The target was subunit delta (FrhD) of the coenzyme F420 hydrogenase from Methanocaldococcus jannaschii: MNETMKAEIESQDDELFDLTPSYLKKEIMVLACGNILFADDGFSVHVIEKLNKILTDKEKQKIALVDAGAGAPQQVLTLIDENSKTKKIIVVDVIDWGIKPGEIKIIEKDELPNPKYHRLDSHDWPLAPLLREVAEKYNIEVKVVGCQAKYISEPDVYIGLSEEVEKAVDKAVEIILRELRGD

The starting binder was an antibody Fv: VH: QVQLVQSGAEVKKPGASVKVSCKASGYTFTGYYMHWVRQAPGQGLEWMGDINPRSGGTNYDEKFQGRVTMTRDTSISTAYMELSRLRSDDTAVYYCARGYYRLWSGYMDVWGQGTTVTVSS VL: DIQMTQSPSFLSASVGDRVTITCRASQGISSYLAWYQQKPEKAPKRLIYAASSLQSGVPSRFSGSGSGTEFTLTISSLQPEDFATYYCQQWNSYPRTFGQGTKLEIK

The site combined acidic residues (Asp41, Asp93, Asp96, Glu154), aromatic side chains (Phe38, Trp97) and a stretch of loop and helix from Glu111 to Pro129. Target residues carry no prefix here, whereas H: and L: mark the binder's heavy and light chains, each numbered sequentially. All structures and changes in binding came from prediction, not experiment. Each variant was compared with its parent, the best design up to that point.

## Variant 1

Three swaps, H:Gly31 to Tyr, H:Ser105 to Pro and L:Arg96 to Tyr, together strengthened the modelled interaction and were carried forward. The starting Fv could not be placed reliably on the target. Now H:Tyr31, in CDR-H1, hydrogen-bonded to Asp41 and lay against Ile152 and Glu154, offering a surface that glycine lacks. H:Pro105 in CDR-H3 met Pro126, and L:Tyr96 in CDR-L3 grazed His118. No single swap could be credited.

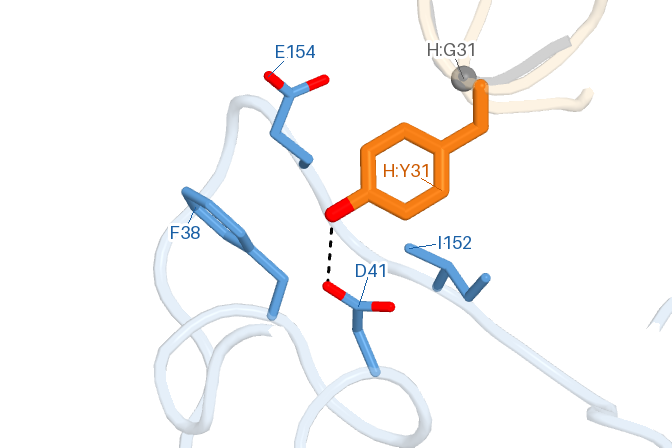
H:Gly31 to Tyr, with the old binder overlaid on the new pose, the old side chain gray, the new one orange, and target Phe38, Asp41, Ile152 and Glu154 blue. Here and below, any dashes link polar atoms that lie close in one sampled model; the description keeps to bonds found in a majority of the models.

## Variant 2

Swapping H:Thr28 to Arg left the modelled interaction about as strong, and the parent stayed. Both CDR-H1 residues touched and hydrogen-bonded to Glu154, and arginine also reached Phe38. However, H:Tyr31 lost its packing against Ile152 and Glu154, so gains and losses may have cancelled.

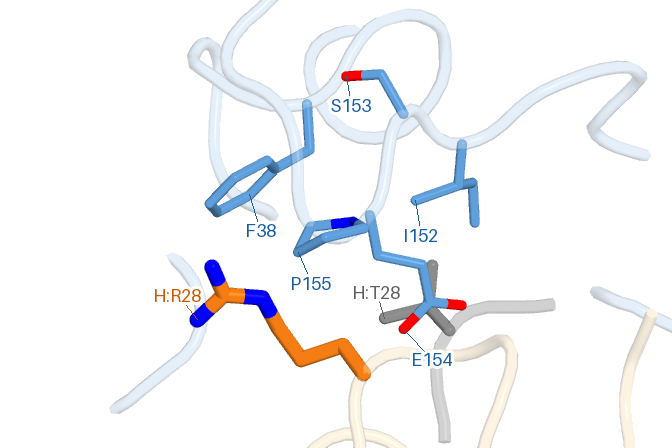
H:Thr28 to Arg beside target Phe38, Ile152 and Glu154.

## Variant 3

With H:Pro105 to Ser and L:Ser31 to Lys, the modelled interaction became much stronger, giving a new parent. The restored serine touched Pro126 as proline had, while L:Lys31 in CDR-L1 found no lasting partner. The pose shifted: H:Tyr33 gained a hydrogen bond to the Asp124 backbone, and H:Tyr31 lost its bond to Asp41. Release from proline's rigid backbone may have let CDR-H3 settle better, although the two swaps were not separated.

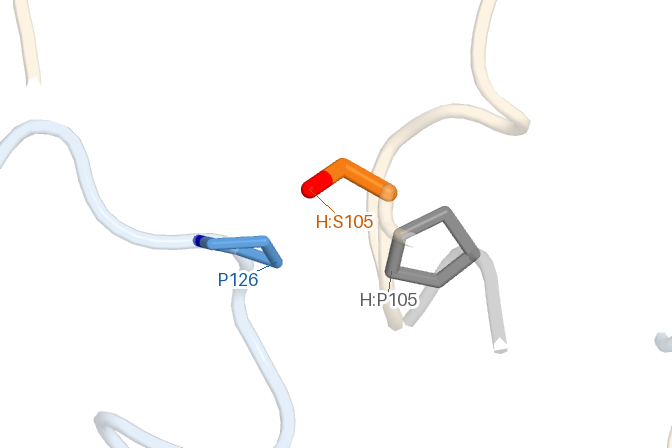
H:Pro105 to Ser beside target Pro126.

## Variant 4

The single swap L:Ser93 to Asp weakened the modelled interaction and was dropped. In CDR-L3, serine had only brushed Asn114 and Lys116, whereas aspartate lay against Pro115 and Lys116 and hydrogen-bonded to the latter's backbone. Partly burying a carboxylate without a salt bridge may have cost more than these contacts returned. Elsewhere, heavy-chain contacts were both gained and lost.

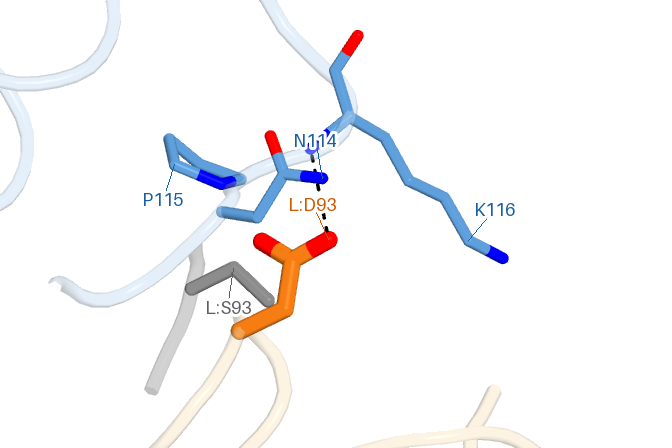
L:Ser93 to Asp with target Asn114, Pro115 and Lys116.

## Variant 5

Combining H:Arg102 to His, H:Ser105 to Met and L:Ser53 to Thr made the modelled interaction far weaker. The variant had no dependable pose and was discarded. In the parent, H:Arg102 of CDR-H3 formed salt bridges with Asp41 and Asp93, H:Ser105 touched Pro126, and L:Ser53 of CDR-L2 bonded to the Trp97 backbone. Histidine, shorter and mostly neutral, probably could not bridge the two acids, though the other swaps may have contributed.

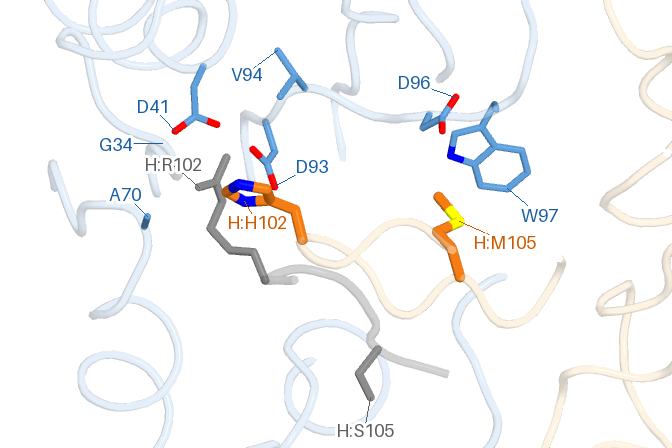
H:Arg102 to His and H:Ser105 to Met, with target Asp41, Asp93, Asp96 and Trp97.

## Variant 6

H:Val110 to Tyr made no appreciable difference to the modelled interaction, so the parent was retained. Neither side chain, at the base of CDR-H3, held a steady contact with the target, which probably explained the tolerance for a larger ring.

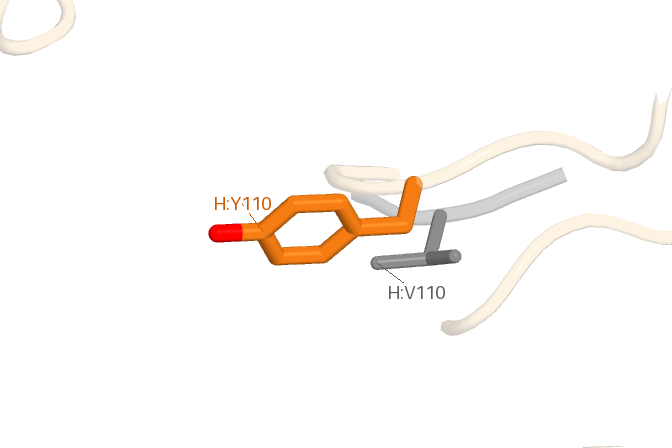
H:Val110 to Tyr, with no target residue near enough to draw.

## Variant 7

H:Val110 to Tyr returned alongside L:Lys31 to Ser and L:Ser93 to Thr. The modelled interaction grew stronger, and all three were kept. L:Thr93 turned a glancing contact into packing against Asn114 and a hydrogen bond to its backbone, without adding charge. L:Ser31, unlike lysine, rested against Trp97, as L:Tyr32 and L:Trp91 now did too. H:Tyr110 still had no stable partner and had been neutral alone, so the light-chain pair seemed the likelier cause.

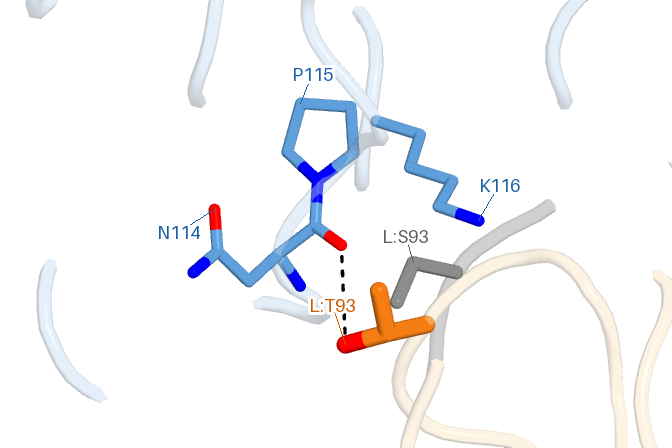
L:Ser93 to Thr with target Asn114, Pro115 and Lys116.

## Variant 8

The swaps H:Gly57 to Ser, H:Tyr110 to Val and L:Thr93 to Asp greatly weakened the modelled interaction and were rejected. L:Asp93 exchanged the Asn114 contacts for Pro115 and the Lys116 backbone, while position H:110 stayed off the interface. In CDR-H2, H:Ser57 pressed against Asp124, which glycine had only skimmed, and H:Tyr33 lost its bond to the Trp125 backbone. The added side chain may have crowded this part of the site.

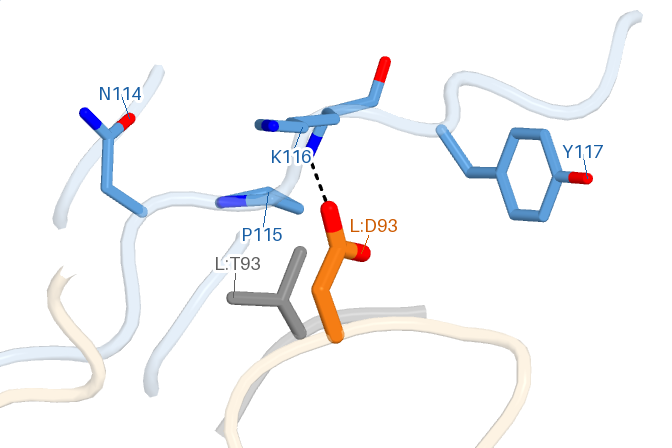
L:Thr93 to Asp with target Asn114 through Tyr117.

## Variant 9

When H:Arg54 to Tyr accompanied H:Tyr110 to Val and L:Thr93 to Asp, the modelled interaction was slightly weaker, and the parent stood. H:Tyr54 in CDR-H2 touched Ala72, where arginine had touched Gly71. L:Asp93 again bonded to the backbone of Lys116 instead of Asn114, but kept some packing against Asn114. The milder loss suggested either that tyrosine partly compensated or that H:Ser57 had added its own penalty in variant 8.

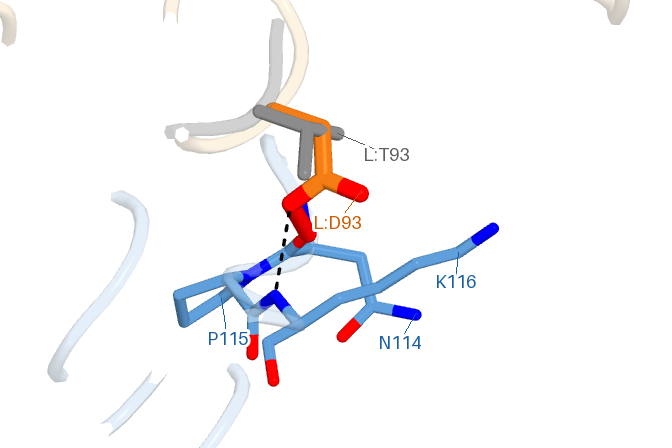
L:Thr93 to Asp beside target Asn114, Pro115 and Lys116.

## Variant 10

H:Ser105 to Met, again with H:Tyr110 to Val and L:Thr93 to Asp, produced a much weaker modelled interaction and was not kept. Methionine made fuller contact with Pro126 than serine had, and L:Asp93 left Asn114 to bond with the backbones of Lys116 and Tyr117. Meanwhile H:Arg102 lost Pro73 and H:Tyr31 lost Phe38. Bulk at H:105 may have displaced the heavy-chain loops, consistent with variant 5, but methionine was never tested alone.

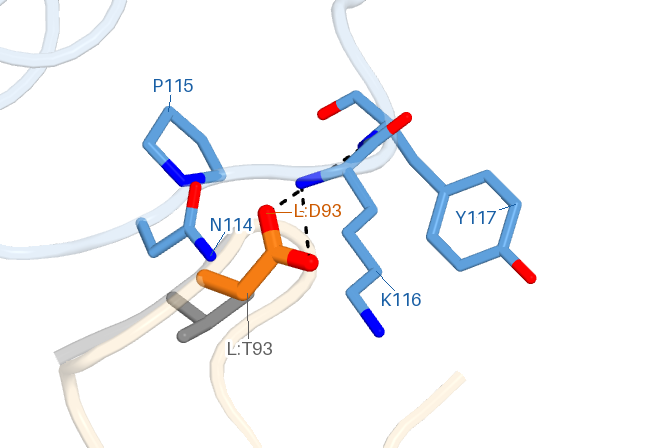
L:Thr93 to Asp near target Pro115, Lys116 and Tyr117.

## Variant 11

After the swap H:Met108 to Phe, the modelled interaction was essentially unchanged, and the parent remained. This CDR-H3 position made no sustained target contact with either hydrophobic residue. Small rearrangements elsewhere, such as H:Tyr31 trading Phe38 for a bond to Asp41, apparently balanced out.

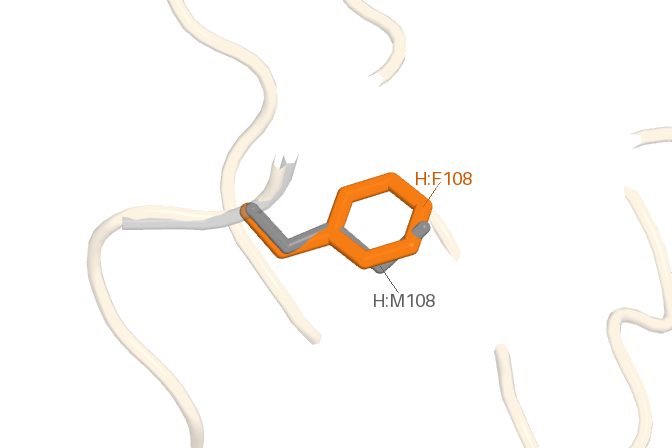
H:Met108 to Phe, with no target residue in drawing range.

## Variant 12

Pairing H:Thr28 to Ile with H:Met108 to Phe strengthened the modelled interaction slightly, and this variant became the parent. Isoleucine gave up threonine's side-chain hydrogen bond to Glu154, kept the backbone one and added packing against Phe38. H:Phe108 stayed out of contact, although H:Leu103 gained Ala128. Since H:Phe108 alone had been neutral, isoleucine was the likelier contributor. Arginine had also reached Phe38 without benefit, so a compact nonpolar side chain may have mattered more than the contact itself.

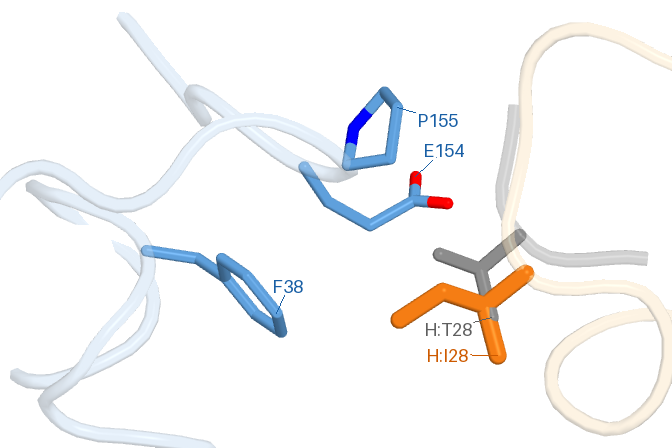
H:Thr28 to Ile with target Phe38, Glu154 and Pro155.

## Variant 13

H:Ile28 to Thr, H:Tyr33 to Trp and L:Thr93 to Ser left the modelled interaction a little weaker, and none was adopted. In CDR-H1, H:Trp33 lay along Asp124, Trp125 and Pro126 but lacked tyrosine's hydrogen bonds to the Asp124 and Trp125 backbones, presumably for want of the hydroxyl. H:Thr28 lost Phe38, and L:Ser93 kept the Asn114 bond but lost Lys116. Any of these could have accounted for the small decline.

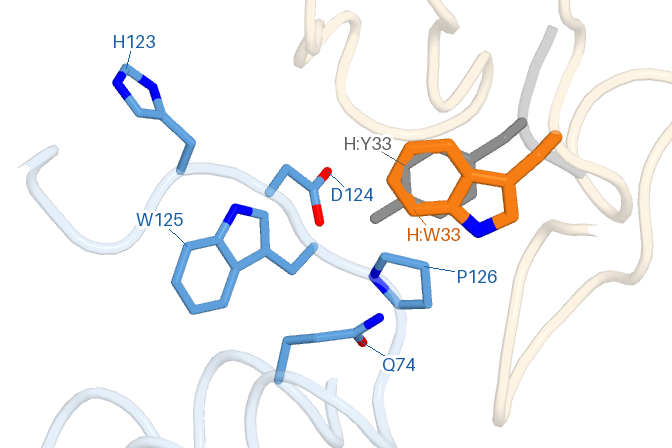
H:Tyr33 to Trp with target Asp124, Trp125 and Pro126.

## Variant 14

With H:Arg102 to Ile and L:Thr93 to Glu, the modelled interaction weakened sharply, and the parent was kept. The Fv adopted a different pose. Arginine had engaged Cys33, Asp41, Asp93 and Leu127, whereas isoleucine held no lasting contact, and L:Glu93 bonded to Tyr117 instead of Asn114. Losing the salt bridges was a plausible cause, though an acidic residue at L:93 had already been unfavorable on its own.

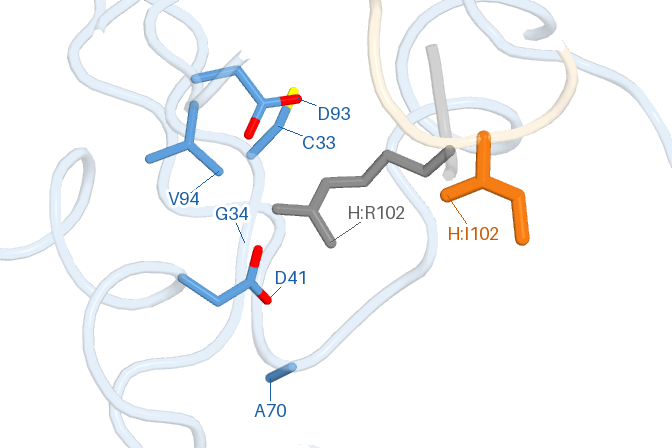
H:Arg102 to Ile with target Cys33, Asp41 and Asp93.

## The resulting design

Variant 12 was the best overall, with a confidently modelled interface and far stronger predicted binding than the start. It retained H:Thr28 to Ile, H:Gly31 to Tyr, H:Met108 to Phe, H:Val110 to Tyr, L:Ser93 to Thr and L:Arg96 to Tyr.

Its sequence was: VH: QVQLVQSGAEVKKPGASVKVSCKASGYIFTYYYMHWVRQAPGQGLEWMGDINPRSGGTNYDEKFQGRVTMTRDTSISTAYMELSRLRSDDTAVYYCARGYYRLWSGYFDYWGQGTTVTVSS VL: DIQMTQSPSFLSASVGDRVTITCRASQGISSYLAWYQQKPEKAPKRLIYAASSLQSGVPSRFSGSGSGTEFTLTISSLQPEDFATYYCQQWNTYPYTFGQGTKLEIK

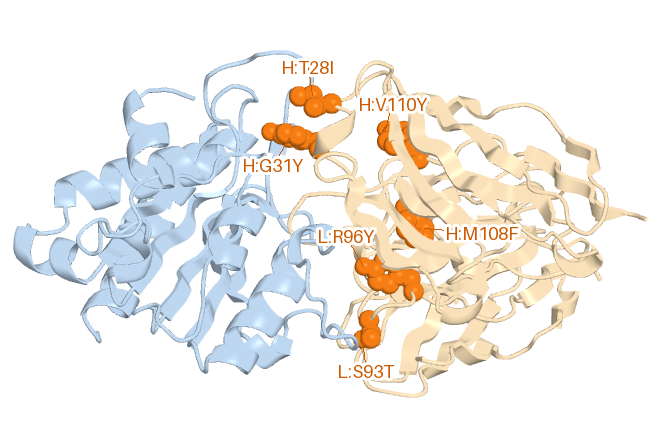
The whole final complex, with the target pale blue, the binder pale orange and side chains differing from the start as orange spheres.

The predictions favored an interface centred on CDR-H3. A long, positive side chain, H:Arg102, paired with Asp41 and Asp93. Beside it, hydrophobic H:Leu103 covered Leu127, Ala128 and Val144, and H:Trp104 met Trp97 and Ile107. In CDR-H1, they favored tyrosine at H:33 for bonding to the target backbone, with H:Tyr31 and, marginally, nonpolar H:Ile28 against Phe38 and Glu154. On the light chain, L:Tyr32 and L:Tyr49 supplied aromatic packing against Trp97, and a small, neutral hydroxyl residue at L:93 suited the Asn114 backbone.

The clearest feature to avoid was negative charge at L:93. Combined swaps also argued, less directly, against replacing H:Arg102, placing proline or methionine at H:105, and enlarging H:Gly57. Extra contacts did not by themselves improve predicted binding, particularly when established ones were lost in exchange.